The target is the YcgL domain-containing protein Sbal195_1903 from Shewanella baltica: MLCAVYKSSRKADTYLFVKKRDCFDDVPAPLMEMFGVPKLVMVFPIAKRDALGMADIQKVRAAMEENGFYLQIPPPQVNLLAEHKLSLGIKD

The starting binder is a nanobody, numbered sequentially like the target: EVQLVESGGGLVQPGGSLTLSCAASGFTFNYLISAWYRQAPGKKRELVAGIWIDGETKYMDSVKGRFTISRDNAKNSVYLQMNSLRAEDTAVYYCARFKYSPSRPTARDHWGQGTLVTVSS

A model of the two together, with the target as the first chain:
Amino acid sequence: MLCAVYKSSRKADTYLFVKKRDCFDDVPAPLMEMFGVPKLVMVFPIAKRDALGMADIQKVRAAMEENGFYLQIPPPQVNLLAEHKLSLGIKD
Amino acid sequence: EVQLVESGGGLVQPGGSLTLSCAASGFTFNYLISAWYRQAPGKKRELVAGIWIDGETKYMDSVKGRFTISRDNAKNSVYLQMNSLRAEDTAVYYCARFKYSPSRPTARDHWGQGTLVTVSS
Repeated sequence: MLCAVYKSSRKADTYLFVKKRDCFDDVPAPLMEMFGVPKLVMVFPIAKRDALGMADIQKVRAAMEENGFYLQIPPPQVNLLAEHKLSLGIKD
Repeated sequence: EVQLVESGGGLVQPGGSLTLSCAASGFTFNYLISAWYRQAPGKKRELVAGIWIDGETKYMDSVKGRFTISRDNAKNSVYLQMNSLRAEDTAVYYCARFKYSPSRPTARDHWGQGTLVTVSS
């Protein structure tokens, strides 16, 4: 599976993966407007360029199939917020 | 089913203030994005202000310094404080909230029905 990866112009370390270069039809308007003007970073096979391992490949693949896009948000700050909000026994 | 209910719209004189509220019914959700849009007659709907799940905000240039977006996750609500209102701010204001999780099959934006703000002398 190929994907096109774009960097957010408005939110640091935030990336949007879509199936087709320059095609954002499957991305909801609120996300695109908050994401800003997308800057193309690369187009690559997901499996070859994913240094995060098999689980992350499955997440990207599932999101692309289900939603037509995948959004990657910076892990350290997002993880802390998620853990705090779900502190009563639910982990990411 | 999640429903977004806006409130706080009305008629106000130029220079006045209003606070818009948007409450989500049902269970509390971790919304990735919460935002306010507006649409004046004959114009395209435009983003007014937005807030990311981590608290980072965005405002359109014409409202910076006058409007403040905030949210209360315990009440599952988002707010827009509007100060120094001008006639050009007259519009129907819409709440939009976006839920996203890679572990769930759906990424969905939810929209309210809108609340009218009229700024008139």

Nothing here is measured; every structure and outcome is a computed prediction.

## Round 1: Ile33Val + Gly50Gln + Trp52Val

The binder's Ile33 (CDR1) and Trp52 (CDR2) rest on target Leu31 and Met34. Trp52 also meets target Lys11, while Gly50 grazes Met34. The variant is predicted to bind less tightly than the start, which remains the lead. No reliable pose emerges, so contacts cannot explain the loss.

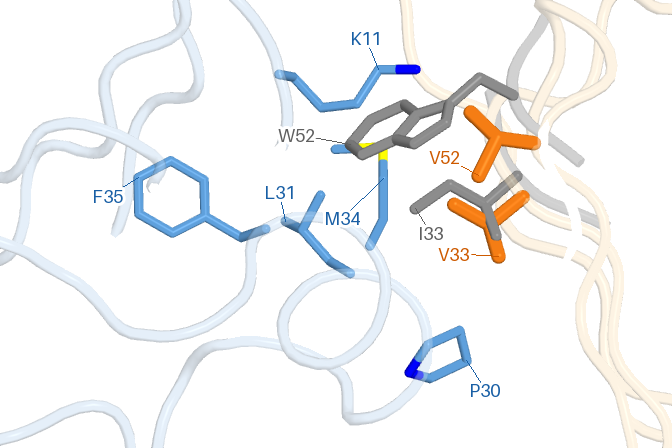
Trp52Val and Ile33Val near target Lys11, Leu31 and Met34, with old side chains gray, new ones orange and target residues blue. Dashes in these pictures mark polar contacts in a single prediction; the text follows the consensus of the predictions, so the two can differ.

## Round 2: Lys58Tyr

Lys58 in CDR2 touches target Met34 and Arg10, bringing two positive charges close together. With tyrosine there, binding is expected to increase, making this the current lead. Tyr58 keeps both contacts and hydrogen-bonds to Arg10, probably replacing repulsion with attraction.

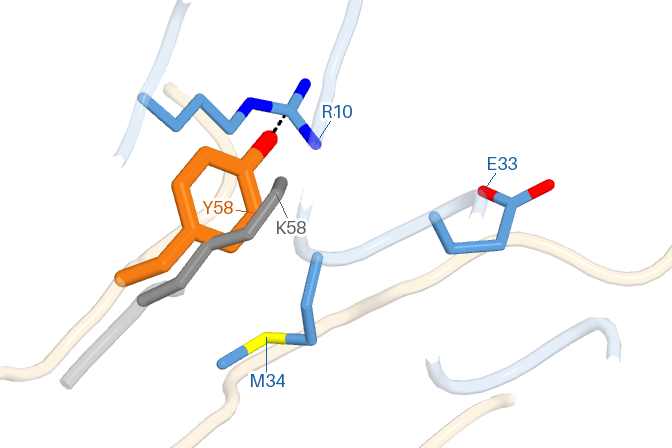
Lys58Tyr beside target Arg10 and Met34.

## Round 3: Leu32Tyr + Ala107Thr

Leu32 (CDR1) contacts target Ile73, and Ala107 (CDR3) sits against target Asn67 and Phe69. The predicted outcome is a loss of engagement. In a shifted pose, Tyr32 has no stable partner and Thr107 meets target Leu31 and Phe69. Either larger side chain may fit poorly.

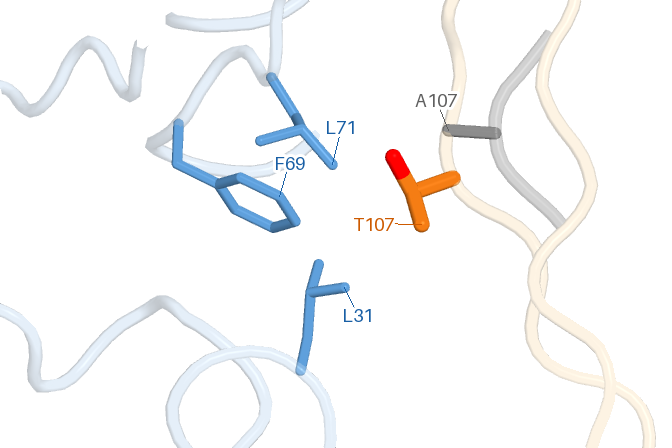
Ala107Thr near target Leu31, Phe69 and Leu71.

## Round 4: Asp54Ile + Thr106Gln

Asp54 (CDR2) forms a salt bridge with target Lys11; Thr106 (CDR3) brushes target Asn67. Predicted affinity decreases sharply, and the binder cannot be placed reliably. Losing the charge pair is a plausible cause, though the mutations are not separated.

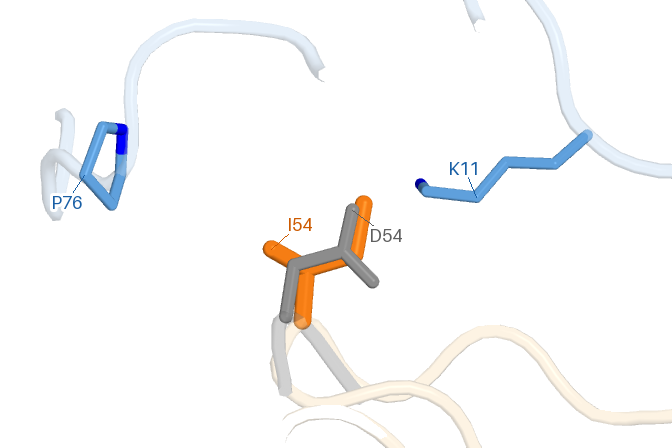
Asp54Ile near target Lys11 and Pro76.

## Round 5: Tyr58Gly + Phe98Leu + Tyr100Phe

Binder Tyr58 holds target Arg10 and Met34. In CDR3, Phe98 covers target Pro28, Leu31 and Phe69, while Tyr100 touches Phe69 and Leu71 and hydrogen-bonds to the latter's backbone. The combination is predicted to be roughly affinity-neutral, so the lead stands.

The pose shifts: Gly58 only skims Arg10, Leu98 keeps just Pro28, and Phe100 has no lasting contact. New packing by binder Leu32 and Trp52 may compensate.

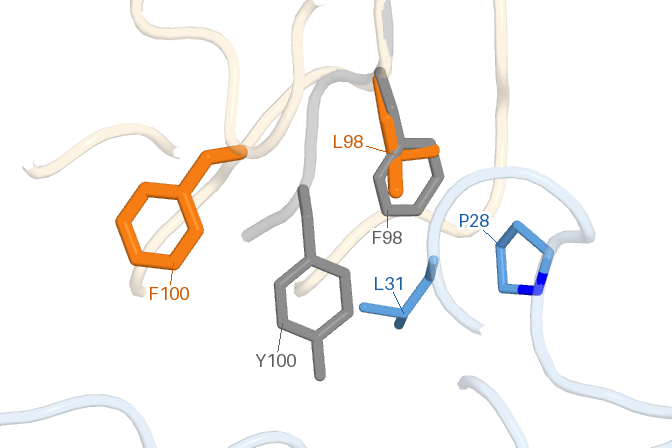
Phe98Leu and Tyr100Phe with target Pro28 and Leu31.

## Round 6: Gly50Tyr

Gly50 in CDR2 hardly reaches target Met34. The modelled effect of tyrosine on binding is negative. Tyr50 lies against Met34 and hydrogen-bonds to its backbone, but the binder shifts, and its Ile33, Tyr37 and Tyr58 lose packing with target Leu31, Glu33 and Met34, respectively. The added bulk apparently costs more than it gains.

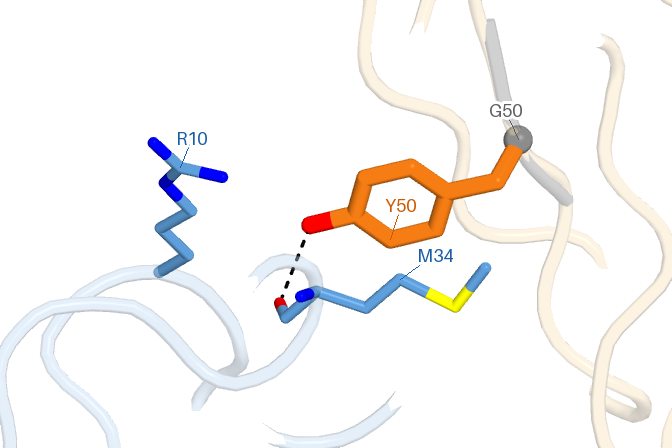
Gly50Tyr beside target Arg10 and Met34.

## Round 7: Gly50Glu + Phe98Tyr + Tyr100Thr

Binder Gly50 borders target Met34, while Phe98 and Tyr100 span target Pro28, Leu31, Phe69 and Leu71. This variant is predicted to bind far less tightly than the current lead. Its pose is uncertain, but more polar side chains may suit these hydrophobic partners badly.

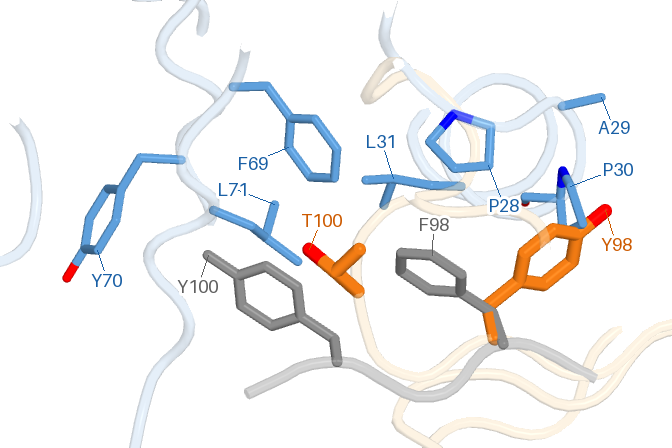
Phe98Tyr and Tyr100Thr, overlaid on the lead's pose, near target Pro28, Leu31, Phe69 and Leu71.

## Round 8: Trp52Ile + Tyr58Arg

Both CDR2 aromatics touch target Met34, with Trp52 also on Lys11 and Tyr58 on Arg10. Binding is expected to fall steeply. There is no dependable pose, though removing the rings and restoring a positive charge near Arg10 could both hurt.

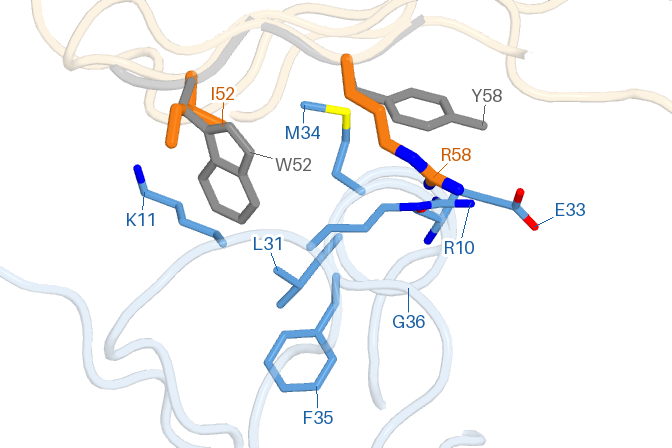
Tyr58Arg and Trp52Ile, overlaid on the lead's pose, near target Arg10, Lys11 and Met34.

## Round 9: Asp54Glu

Binder Asp54 pairs with target Lys11, and glutamate carries the same charge one carbon further out. The computed outcome is a loss. The salt bridge survives, while binder Tyr37 gains target Pro30 and binder Ala107 loses its packing with Asn67. These changes offer no clear explanation, but charge alone seems insufficient.

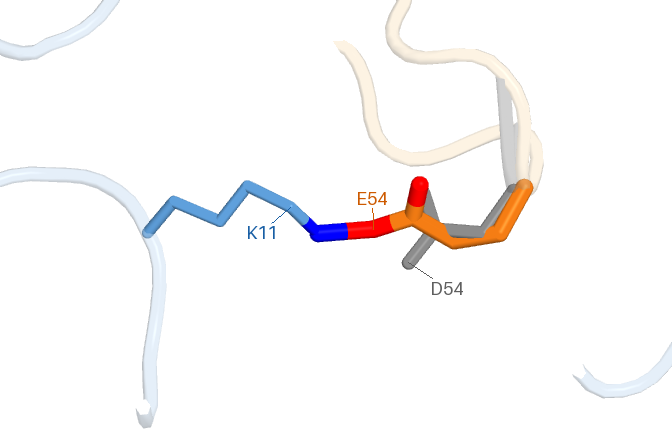
Asp54Glu beside target Lys11.

## Round 10: Asp54Trp + Ala107Leu + Asp109Glu

Binder Asp54 bridges to target Lys11; in CDR3, Ala107 meets target Asn67 and Phe69, and Asp109 meets Pro28 and Pro30. Modelled affinity drops far below the lead's, with no trustworthy pose. A lost salt bridge and crowding are both possible causes.

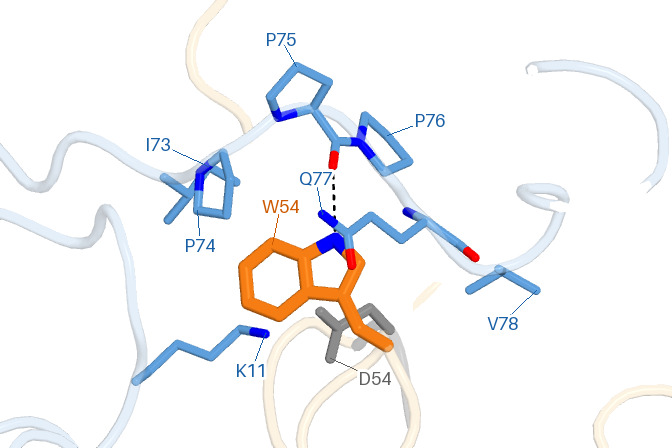
Asp54Trp near target Lys11 and Ile73 through Val78.

## Round 11: Phe98Leu + Ser103Glu + Thr106Ile

In CDR3, Phe98 contacts target Pro28, Leu31 and Phe69, while Ser103 and Thr106 skim target Lys59 and Asn67, respectively. The set is predicted to be affinity-enhancing and becomes the current lead.

Leu98 retains Pro28 and Leu31, Ile106 reaches target Glu66, and Glu103 has no steady partner. Binder Leu32 gains target Leu71 and Trp52 gains Leu31, suggesting better overall seating, although no single mutation can be credited.

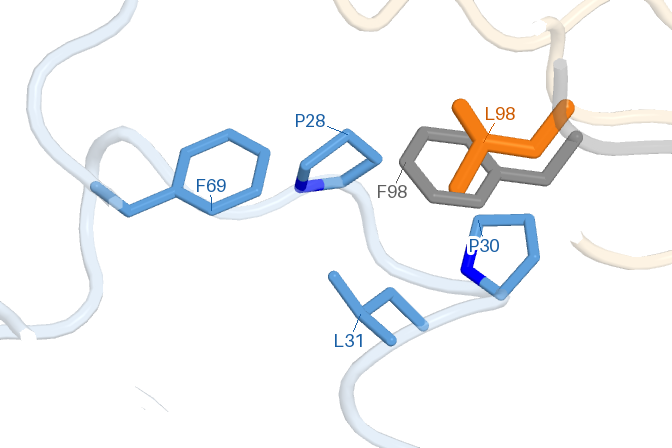
Phe98Leu among target Pro28, Pro30, Leu31 and Phe69.

## Round 12: Gly50Met + Leu98Ile

Binder Gly50 grazes target Met34, and Leu98 rests on target Pro28 and Leu31. The predicted effect is strongly negative. The binder adopts a different pose, with Met50 on Leu31 and Met34 and Ile98 disengaged. Bulk at 50 or altered branching at 98 could be responsible.

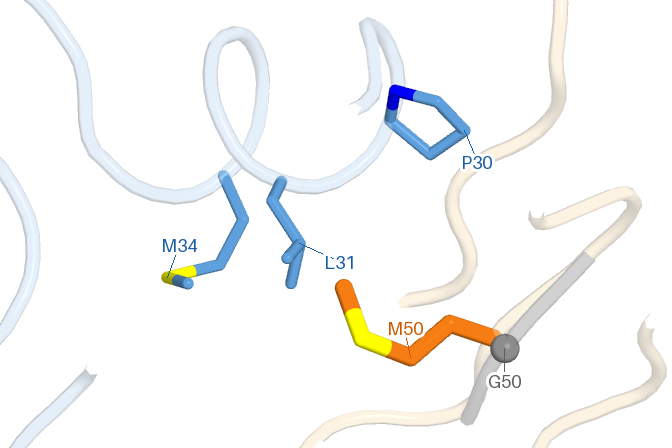
Gly50Met near target Pro30, Leu31 and Met34.

## Round 13: Gly50Trp

The largest side chain replaces binder Gly50, at the edge of target Met34. The variant is predicted to bind much less tightly. Trp50 contacts Met34, but binder Leu47 loses that residue, and binder Trp52 and Leu32 lose Leu31 and Leu71. The ring probably displaces its neighbours.

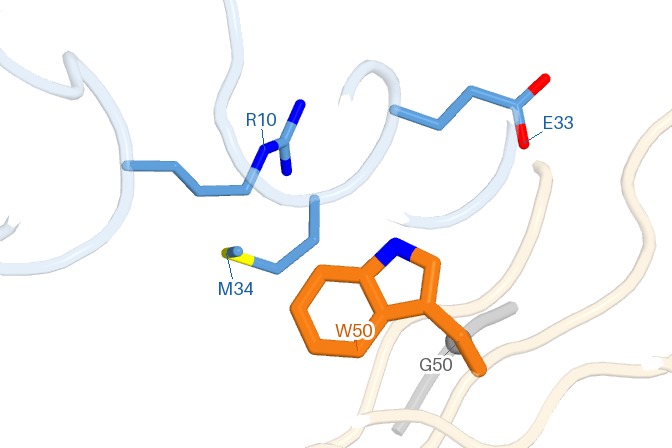
Gly50Trp near target Arg10, Glu33 and Met34.

## Round 14: Ile106Thr

Binder Ile106, lying against target Glu66, reverts to threonine. Binding is expected to stay about level, and the lead keeps isoleucine. Thr106 hydrogen-bonds to Glu66 instead. This suggests that round 11's gain owes more to Phe98Leu, Ser103Glu or both.

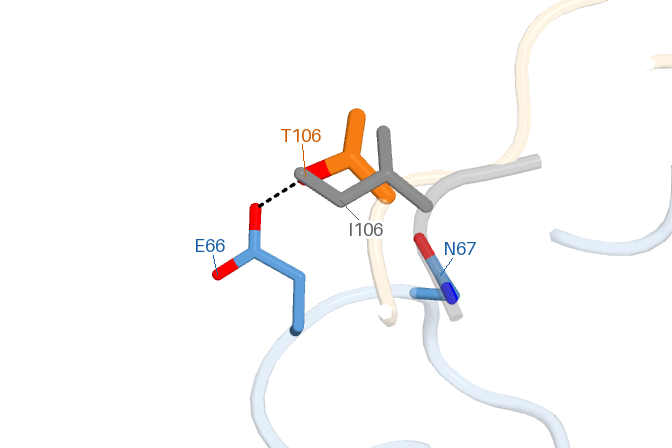
Ile106Thr beside target Glu66 and Asn67.

## Round 15: Ser101Asp

Ser101 in CDR3 makes no persistent target contact. The prediction is essentially no change in engagement, and serine stays. Asp101 also finds no partner, which likely explains why its charge is tolerated.

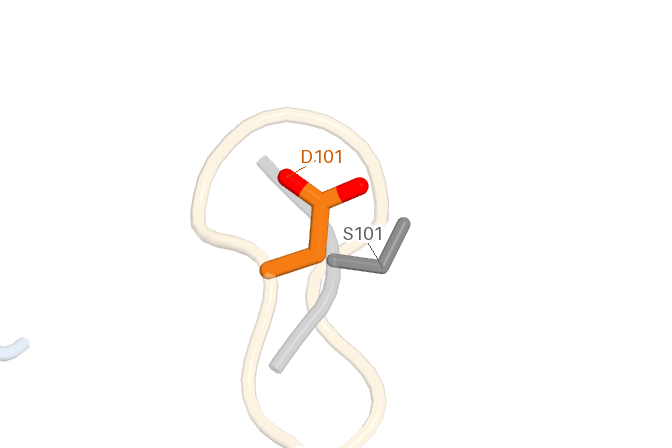
Ser101Asp, with no target residue close enough to draw.

## Round 16: Tyr58Phe + Leu98Asp + Ile106Glu

Binder Tyr58 touches target Arg10 and Met34, Leu98 touches Pro28 and Leu31, and Ile106 touches Glu66. Predicted affinity decreases greatly. Phe58 keeps only Arg10, Asp98 only Pro28, and Glu106 disengages; CDR3's backbone hydrogen bonds to target Asn67 also disappear. Acids placed against a hydrophobic patch and near Glu66 are plausible culprits.

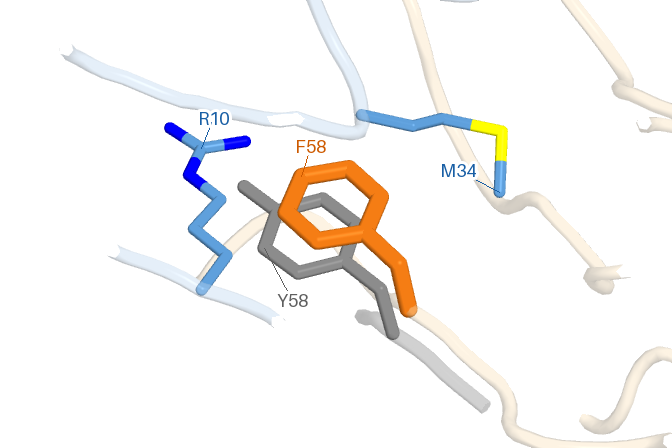
Tyr58Phe beside target Arg10 and Met34.

## Round 17: Ile106Gln

Binder Ile106, next to target Glu66, becomes polar but stays uncharged. The mutation is modelled as about affinity-neutral and is not kept. Gln106 still leans on Glu66, suggesting that this contact needs no particular hydrophobicity.

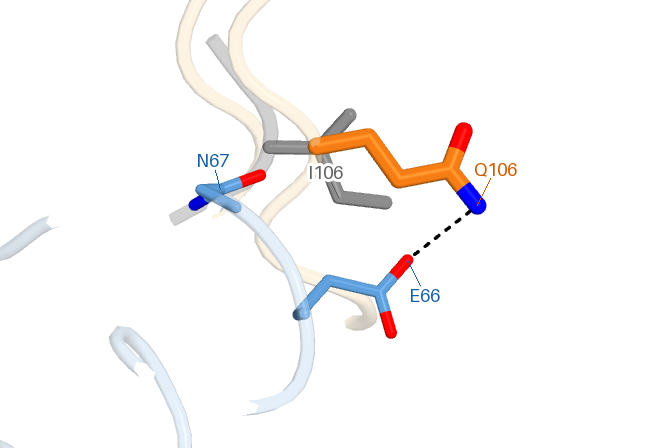
Ile106Gln beside target Glu66 and Asn67.

## Round 18: Gly50His

Binder Gly50 has only glancing contact with target Met34. Histidine's computed effect on binding is strongly negative. His50 takes up Met34 while binder Leu47 and Tyr58 lose it, and Trp52 loses target Leu31. As with tyrosine and tryptophan, a ring here appears to disrupt the surrounding packing.

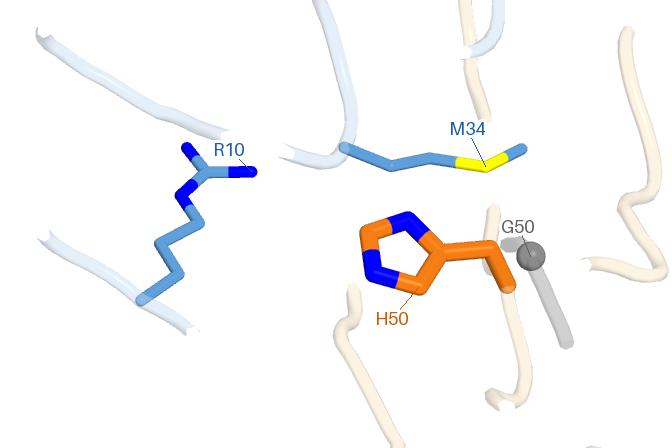
Gly50His beside target Arg10 and Met34.

## Round 19: Glu56Asp + Pro105Gly

Glu56 (CDR2) forms a salt bridge with target Lys11. Pro105 (CDR3) touches target Ala63 and hydrogen-bonds through its backbone to target Asn67. The variant is predicted to bind more tightly and takes the lead.

Asp56 keeps the bridge, Gly105 merely brushes target Glu66 and Asn67, and binder Ala107 loses its backbone hydrogen bond to Asn67. The contacts do not explain the gain; a shorter acid or a more flexible loop might contribute.

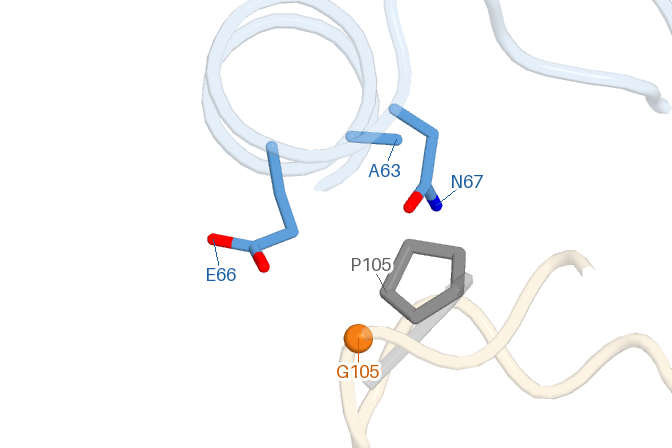
Pro105Gly near target Ala63, Glu66 and Asn67.

## What this target wants

The best design carries Glu56Asp + Lys58Tyr + Phe98Leu + Ser103Glu + Pro105Gly + Thr106Ile. Its interface is confidently modelled, and it is predicted to bind far better than the start.

Its sequence is: EVQLVESGGGLVQPGGSLTLSCAASGFTFNYLISAWYRQAPGKKRELVAGIWIDGDTYYMDSVKGRFTISRDNAKNSVYLQMNSLRAEDTAVYYCARLKYSPERGIARDHWGQGTLVTVSS

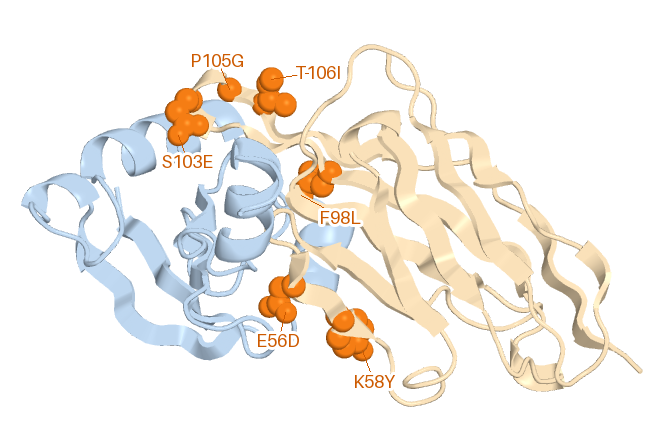
The final complex, with the target pale blue, the binder pale orange and side chains that differ from the start as orange spheres.

The predictions favor hydrophobic cover for target Pro28, Pro30, Leu31 and Met34, supplied by binder Ile33, Leu47, Trp52, Leu98 and Trp111. Nearby, binder Tyr37 hydrogen-bonds to target Glu33. Binder Leu32, Tyr100 and the small Ala107 cover the patch around target Phe69 and Leu71. None of these positions is mutated alone, so their individual importance is inferred.

At the target's basic residues, the predictions favor short acids at binder 54 and 56 facing Lys11, and tyrosine at 58 facing Arg10. Binder Glu103 also pairs with target Lys59 in the final model. Binder position 106 accepts isoleucine, threonine or glutamine, and 101 accepts serine or aspartate.

The predictions also favor keeping glycine at binder 50, since every variant replacing it fares worse, although no small substitute is tried. They argue against bulk there, a positive charge at 58, replacing Asp54 even with glutamate and, more tentatively, a charge at 98 or a larger residue at 107.